# A nanobody against a Euzebyales PAS domain-containing protein

A surface that mixes charged and hydrophobic side chains poses two chemical problems at once. A binder must cover the nonpolar patches closely, and it must give the polar groups it buries new partners in place of water. Here a 125-residue nanobody faces such a surface on a PAS domain-containing protein from Euzebyales. Every structure and every effect on binding described here is computed, and none is measured.

Target: MRSPRRGVGPRPLSLHERKMMSGASRPDGGGTAVVIVDRRWKVTHVSPRFTELLGWPPELVSGRSLADLAHPDDQGGFQAALHELDLLGFASLDCRVCHHTGGWWRLAGTMTGHQQLMTLLCEVQPQD

Starting nanobody: QVQLVESGGGLVQAGGSLRLACIASGRTFSISAMAWFRQAPGKEREFVAAINRLTGSTYYGESVKGRFTISRDNAKNTVYLQMNRLKPEDTAVYFCAAGDSFSGDVTSPSEYDFWGQGTQVTVSS

In silico complex, binder last:
Amino acid sequence: MRSPRRGVGPRPLSLHERKMMSGASRPDGGGTAVVIVDRRWKVTHVSPRFTELLGWPPELVSGRSLADLAHPDDQGGFQAALHELDLLGFASLDCRVCHHTGGWWRLAGTMTGHQQLMTLLCEVQPQD
Amino acid sequence: QVQLVESGGGLVQAGGSLRLACIASGRTFSISAMAWFRQAPGKEREFVAAINRLTGSTYYGESVKGRFTISRDNAKNTVYLQMNRLKPEDTAVYFCAAGDSFSGDVTSPSEYDFWGQGTQVTVSS
Repeated sequence: MRSPRRGVGPRPLSLHERKMMSGASRPDGGGTAVVIVDRRWKVTHVSPRFTELLGWPPELVSGRSLADLAHPDDQGGFQAALHELDLLGFASLDCRVCHHTGGWWRLAGTMTGHQQLMTLLCEVQPQD
Repeated sequence: QVQLVESGGGLVQAGGSLRLACIASGRTFSISAMAWFRQAPGKEREFVAAINRLTGSTYYGESVKGRFTISRDNAKNTVYLQMNRLKPEDTAVYFCAAGDSFSGDVTSPSEYDFWGQGTQVTVSS
């Protein structure tokens, strides 16, 4: 395998690199999603992969708190993440979120803040 | 913009059952939380039950846990309160409430922006 080098001339991406960049289907039924929220966890943007994996059309989650999709036992992680972000400049979130058709899916990732928004880069995968 | 109408109240003997319904109309797409509160004469409004319309998660007041069940029918914009094994202490006006978030303190009336007119439930000994 050639190991050059993002930013250099055109070379074929490896299978792994293509999967990482595209956010396409993974063997476990999961993938990478991006969610952008404000400080009250209100969703301002979800990547297309979020909708594909969790089934929520953007219009049904935009303006709603991401914590409203989360399992009741996982609510404390949202408060902890805000505190961690303020202290360290980044935070982790690991919670179960409800699929639009029912069932719990794991959402786990890293948050960073910019101005009044927080960007969550996360892995999403079925729990069952 | 959201109207809530309760129904199903009435007089019932202790040990009996009633089912309340709350129908929401208007701009309901943003409503995440629906709840039941009750108020007996001379008492503060008491939290009864809440449901997350998105996930189906429920929360119950301690005095009704195990006897009451909150449920939803999102296609009809309706929530129900099934009340079993009713006691005279359950006598109150029951209010439906709705809010745009479930993740706050769902037991607090301040989390709900919209309220119904209430329906009387009377449980005789």

Residues are numbered sequentially along each chain, without an antibody numbering scheme. All substitutions are in the nanobody's binding loops, CDR1, CDR2 and CDR3. Each trial modifies the running best, initially the starting nanobody, for which no binding pose can be modelled reliably.

## The three binding loops

Trial 1. Is the p.Leu54Trp, p.Thr55Ile, p.Ser101Arg variant predicted to be a stronger binder than the running best?

Result: No, weaker. CDR2 gains hydrophobic bulk and CDR3 a positive charge, but the pose remains uncertain, so no contact can explain the decline.

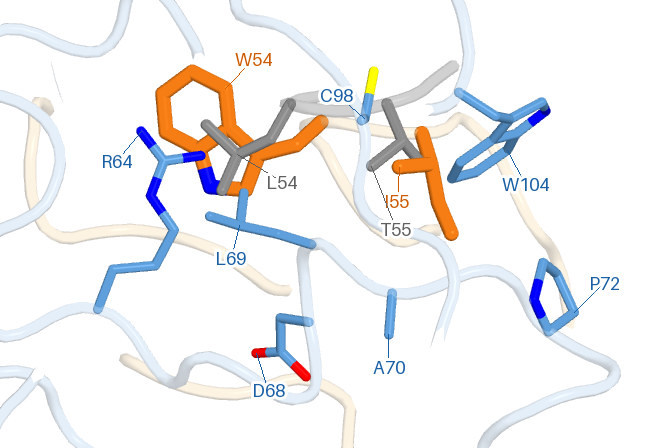
Substitutions p.Leu54Trp and p.Thr55Ile with target Leu69 and Trp104, showing old side chains in gray, new ones in orange and target residues in blue. Dashes in these pictures mark polar contacts in a single prediction; the text counts only contacts that most of the models share.

Trial 2. Does the p.Phe29Trp, p.Ser30Arg, p.Thr55Gly variant show enhanced predicted affinity?

Result: No, diminished. Two CDR1 side chains grow while one in CDR2 disappears. The nanobody still has no dependable placement, and the three effects cannot be separated.

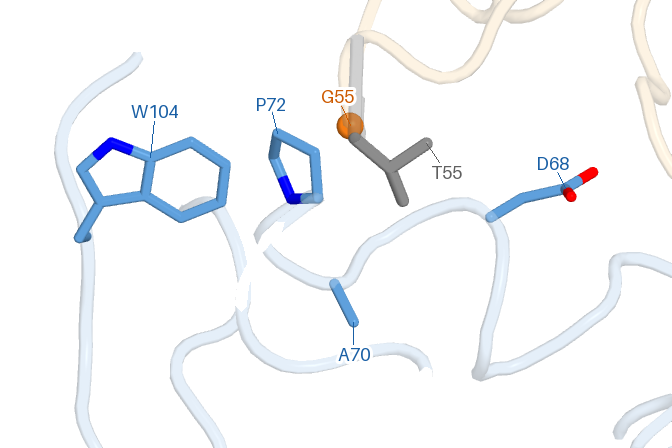
Substitution p.Thr55Gly in superposed models, with target Asp68, Pro72 and Trp104.

Trial 3. If we introduced p.Ser57Gly, should we expect the binder to improve?

Result: No, expect a decline. Glycine removes a hydroxyl and gives the CDR2 backbone more freedom, but neither version docks convincingly enough to show why that matters.

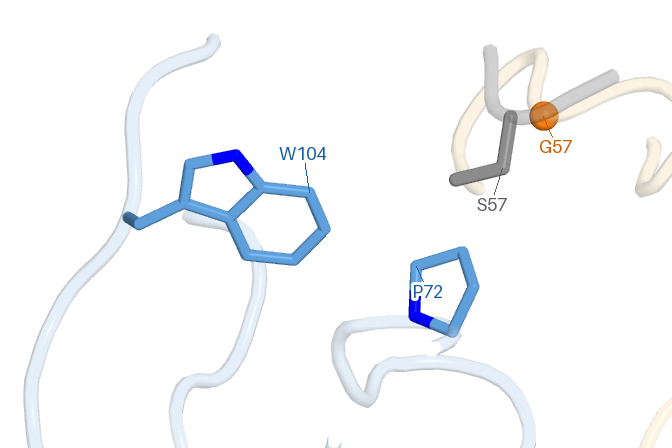
Substitution p.Ser57Gly with target Pro72 and Trp104.

Trial 4. Is the p.Phe102Lys, p.Ser103Gly variant modelled as a stronger binder?

Result: No, weaker. CDR3 trades an aromatic ring for a flexible cation and loses the neighboring side chain. This leaves less nonpolar surface to bury, though the unresolved pose cannot confirm that as the cause.

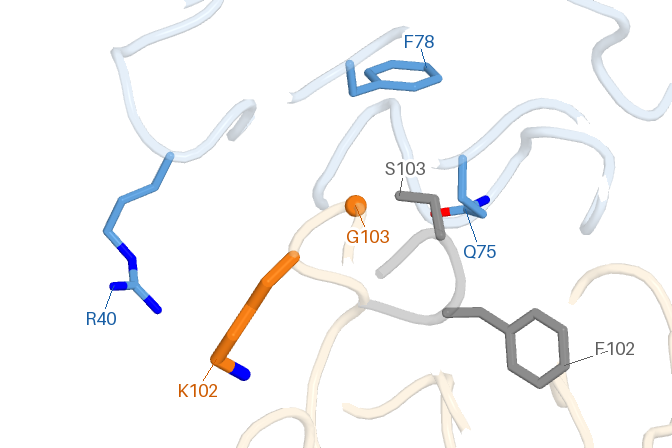
Substitutions p.Phe102Lys and p.Ser103Gly in superposed models, with target Arg40, Gln75 and Phe78.

Trial 5. Does the p.Phe29Ala, p.Asn52His, p.Thr55Val variant have enhanced computed affinity?

Result: No, diminished. CDR1 loses a ring, while CDR2 exchanges an amide for an imidazole and a hydroxyl for a methyl. There are again no trustworthy contacts to compare.

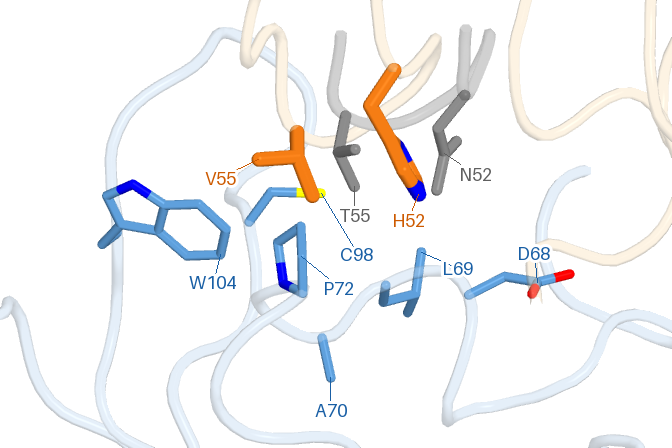
Substitutions p.Asn52His and p.Thr55Val with target Asp68, Leu69 and Trp104.

Trial 6. Should we expect p.Ser32Asn with p.Ser101Val to improve binding?

Result: No, expect a decline. One small hydroxyl side chain becomes a longer amide in CDR1, and another a branched hydrocarbon in CDR3. The binding mode stays undefined.

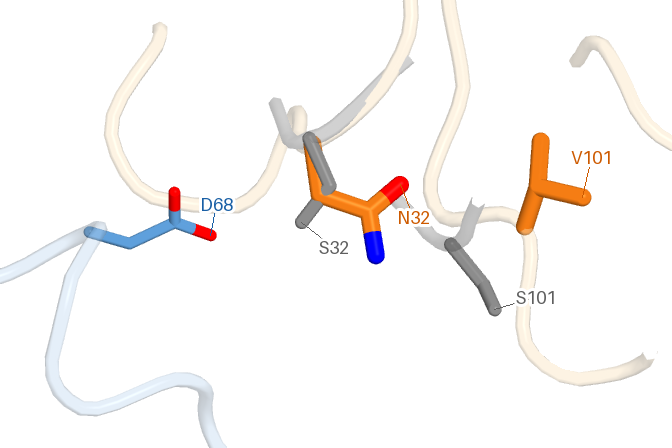
Substitutions p.Ser32Asn and p.Ser101Val in superposed models, with target Asp68.

Trial 7. Is the p.Asn52Leu, p.Phe102Met, p.Ser103Leu variant predicted to bind more strongly?

Result: No, more weakly. All three new side chains are nonpolar, and two replace hydrogen-bonding groups. This added hydrophobic surface does not settle the nanobody on a site.

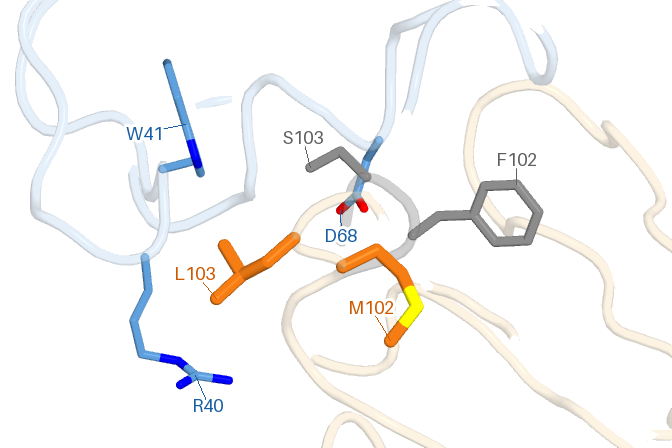
Substitutions p.Phe102Met and p.Ser103Leu in superposed models, with target Arg40, Trp41 and Asp68.

Trial 8. Does p.Leu54Asn enhance the modelled affinity?

Result: No, it diminishes it. Asparagine is close to leucine in size but polar, which suggests that this CDR2 position prefers a hydrocarbon. Without a credible pose, that is only an inference.

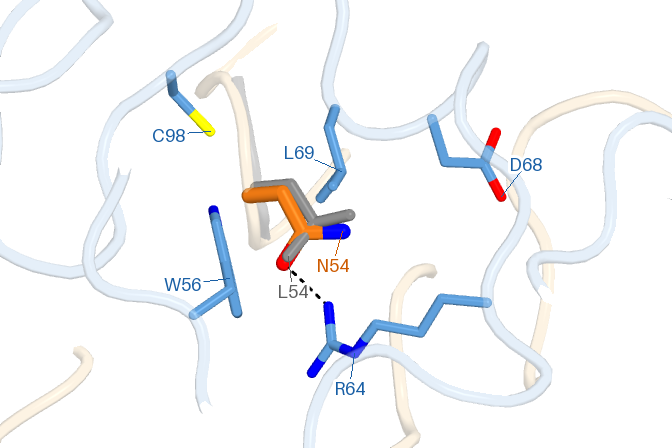
Substitution p.Leu54Asn in superposed models, with target Trp56, Arg64 and Leu69.

Trial 9. If we introduced p.Phe29Tyr, p.Ser30Arg and p.Ser103Tyr, should we expect an improvement?

Result: Yes, improvement expected. A well-defined pose emerges. In CDR1, the backbone of Tyr29 hydrogen-bonds to target Arg64, which the new Arg30 only grazes. In CDR3, Tyr103 lies against target Ala67 and Gln75, and its backbone hydrogen-bonds to target Asp68.

The ring offers a broad face that serine lacks and plausibly helps anchor the loop, but no substitution can be credited alone. All three are carried forward into the new running best.

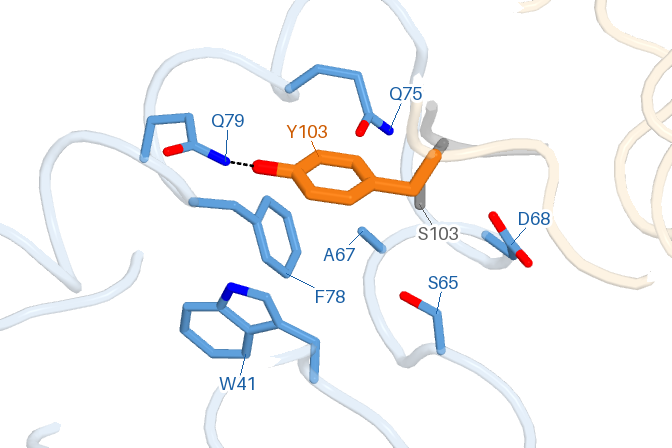
Substitution p.Ser103Tyr with target Trp41, Ala67, Asp68 and Gln75.

## The surface around target Ala67, Asp68 and Leu69

Trial 10. Is the p.Thr55Ser, p.Ser101Asp, p.Tyr103Met variant predicted to be a stronger binder than the running best?

Result: No, weaker. The pose becomes uncertain. In the running best, nanobody Thr55 rests on target Leu69, Cys98 and Trp104, and serine lacks its methyl group. Nanobody Ser101 just reaches target Asp68, where an aspartate could meet repulsion, and methionine gives up the ring that covers target Ala67. Any of these could contribute.

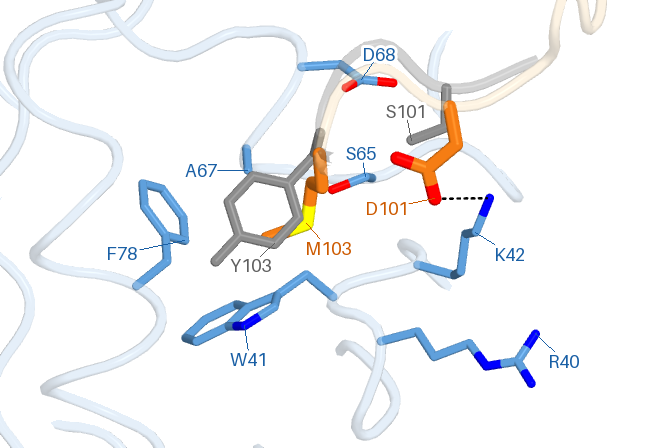
Substitutions p.Ser101Asp and p.Tyr103Met with target Trp41, Ala67 and Asp68.

Trial 11. Does p.Thr55Trp give enhanced predicted affinity?

Result: No, greatly diminished. Threonine's contacts with target Leu69, Cys98 and Trp104 give way to an unreliable pose. Such a nonpolar patch might seem to invite an indole, but the space probably accommodates only a compact side chain.

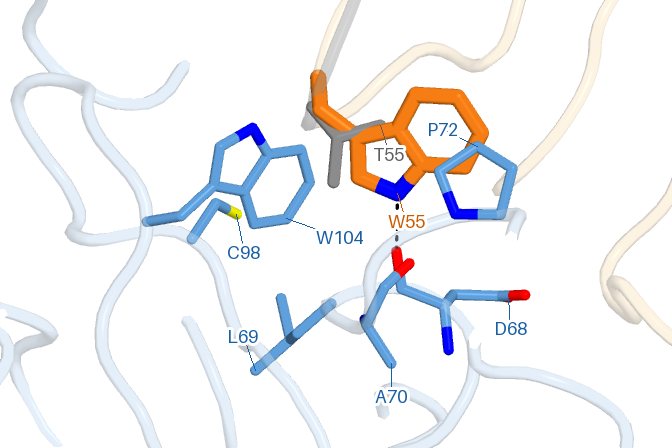
Substitution p.Thr55Trp with target Leu69, Cys98 and Trp104.

Trial 12. If we introduced p.Tyr103Glu, should we expect better binding?

Result: No, expect a decline. The ring that lies on target Ala67 and Gln75 is gone, and so is the defined pose. A carboxylate is costly to strip of water and would sit near target Asp68. This single substitution supports a real role for the tyrosine.

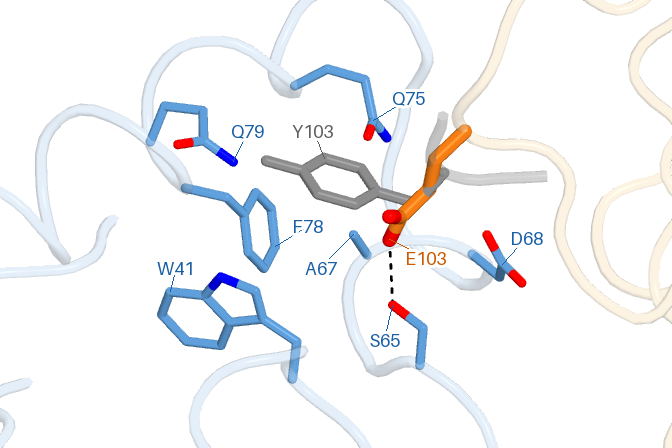
Substitution p.Tyr103Glu with target Ala67, Asp68 and Gln75.

Trial 13. Is the p.Ser32Thr, p.Leu54Ile variant modelled as a stronger binder?

Result: Yes, much stronger. Nanobody Ser32 hydrogen-bonds to target Arg64 and Asp68, whereas Thr32 packs against Asp68. Nanobody Ile54 keeps leucine's contacts with target Trp56, Arg64 and Leu69 but drops the one with Asp68. Meanwhile, nanobody Ser101 gains a hydrogen bond to that aspartate.

Both new residues branch at the beta carbon, which may steady the loops and improve the fit around the carboxylate. The contacts alone do not explain so large a gain or divide it between the two. Both are carried forward.

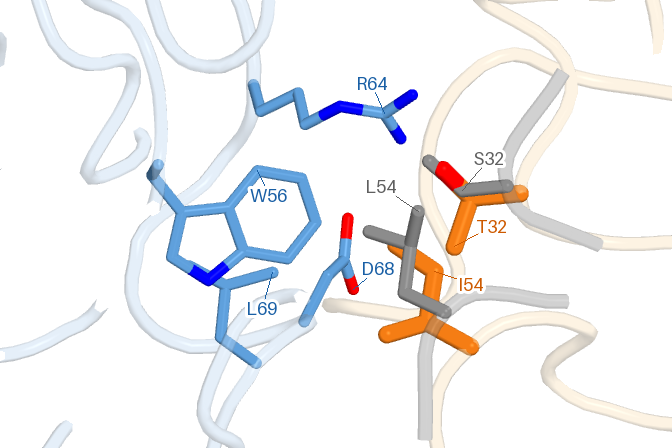
Substitutions p.Ser32Thr and p.Leu54Ile with target Trp56, Arg64, Asp68 and Leu69.

## The edge at target Pro72

Trial 14. Does p.Ser57Gly enhance computed affinity over the present running best?

Result: Yes, enhanced. Serine presses against target Pro72, while glycine only brushes it. Less contact is not an obvious advantage, but it may relieve crowding or let CDR2 adopt a better backbone shape. The same substitution is unfavorable in trial 3, so its value evidently depends on the rest of the design. Gly57 joins the running best.

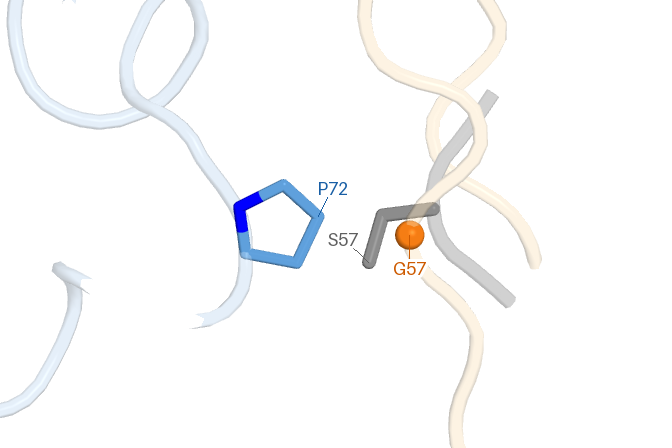
Substitution p.Ser57Gly with target Pro72.

## The stretch from target Arg40 to Asp68

Trial 15. If we introduced p.Ser101Gly, should we expect the binder to improve?

Result: No, expect a steep decline. Glycine cannot make serine's hydrogen bond to target Asp68 and scarcely meets that residue. Nanobody Tyr103 also loses its hydrogen bond to target Trp41 and its packing on Trp41 and Ala67.

New contacts do not compensate: nanobody Tyr59 reaches target Pro72 and Gln75, and the backbone of nanobody Phe102 bonds to target Ser65. Ser101 appears both to engage the carboxylate and to hold CDR3 in position.

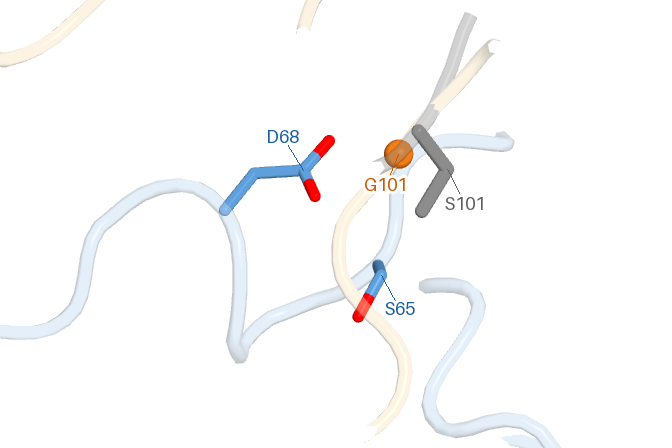
Substitution p.Ser101Gly with target Ser65 and Asp68.

Trial 16. Is the p.Arg30Leu, p.Thr55Glu, p.Ser101Arg variant predicted to bind more strongly?

Result: No, far more weakly. No reliable pose remains. Nanobody Arg30, although near the like charge of target Arg64, hydrogen-bonds to the backbone of target Glu59 and Ser62, which a leucine side chain cannot do. Glutamate brings a charge to where threonine meets target Leu69 and Trp104. Arginine at 101 could in principle pair with target Asp68, but may be too long to replace serine. The individual costs are unknown.

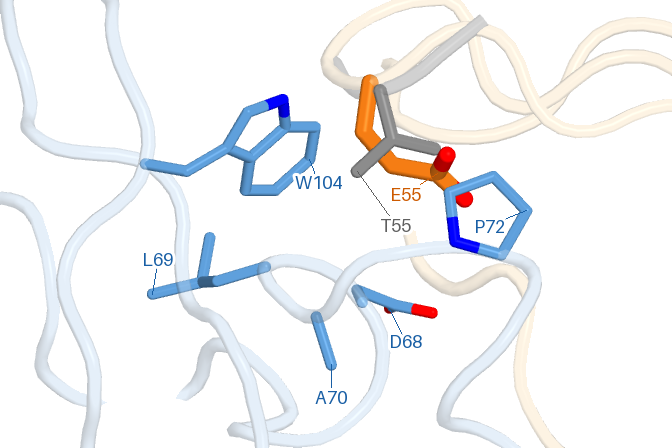
Substitution p.Thr55Glu in superposed models, with target Asp68, Leu69 and Trp104.

Trial 17. Does the p.Asn52Asp, p.Ile54Thr, p.Tyr103Phe variant show enhanced predicted affinity?

Result: No, sharply diminished. These modest changes of shape leave the pose uncertain, and each alters the chemistry of a contact. Nanobody Asn52 hydrogen-bonds to the backbone of target Asp68, and aspartate replaces its amide donor with a negative charge. Threonine offers target Leu69 less hydrocarbon than isoleucine does. Phenylalanine keeps the ring but lacks the hydroxyl that bonds to target Trp41. The trial cannot show which matters most.

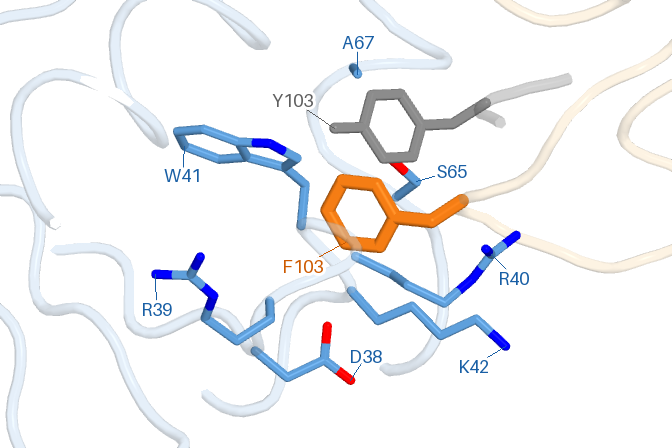
Substitution p.Tyr103Phe in superposed models, with target Arg40, Trp41 and Ala67.

Trial 18. Should we expect p.Tyr29Val with p.Tyr103Arg to improve binding?

Result: No, expect a large decline. Nanobody Val29 retains the backbone hydrogen bond to target Arg64 but loses tyrosine's packing on Leu60 and Arg64. Nanobody Arg103 retains the backbone bond to target Asp68 but loses the hydrogen bonds to target Arg40 and Trp41, along with the packing on those two and Ala67. The surviving backbone bonds seem insufficient without the rings, though the two losses cannot be weighed separately.

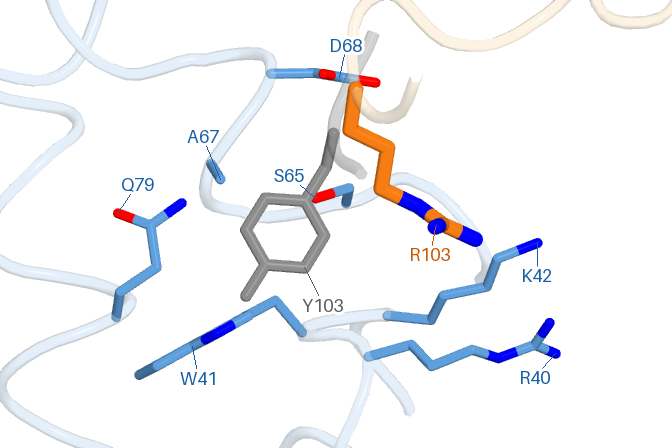
Substitution p.Tyr103Arg with target Arg40, Trp41, Ala67 and Asp68.

## The whole interface

The best design overall comes from trial 14 and carries p.Phe29Tyr, p.Ser30Arg, p.Ser32Thr, p.Leu54Ile, p.Ser57Gly and p.Ser103Tyr. It is predicted to bind far better than the starting nanobody, with a confidently modelled interface.

Final nanobody: QVQLVESGGGLVQAGGSLRLACIASGRTYRITAMAWFRQAPGKEREFVAAINRITGGTYYGESVKGRFTISRDNAKNTVYLQMNRLKPEDTAVYFCAAGDSFYGDVTSPSEYDFWGQGTQVTVSS

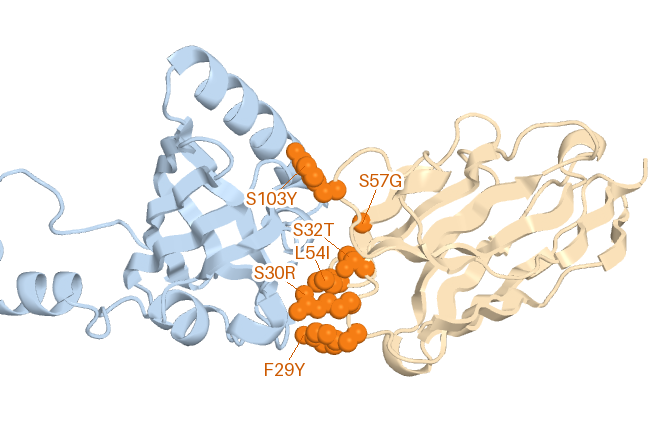
The final complex, with the target in pale blue, the nanobody in pale orange and side chains that differ from the start as orange spheres.

The predictions favor a binder that surrounds target Asp68 with uncharged partners. Nanobody Ser101 and the backbones of Phe102 and Tyr103 hydrogen-bond to it, Asn52 bonds to its backbone, and Thr32 packs against it while bonding to target Arg64.

They also favor a tyrosine on either side. Nanobody Tyr29 covers target Leu60 and Arg64, and Tyr103 covers target Arg40, Trp41 and Ala67. Nanobody Arg30 supplies hydrogen bonds to the target backbone at Glu59 and Ser62, and Glu111 forms a salt bridge with target Arg40, though that pair is never tested. In CDR2, the preference is for compact, branched side chains: Ile54 on target Leu69, and Thr55 on Leu69 and Trp104. Glycine at 57 helps only in the later design.

Judging by single substitutions, the predictions argue against great bulk at nanobody position 55, a polar amide at 54, removal of the serine side chain at 101 and a carboxylate in place of Tyr103.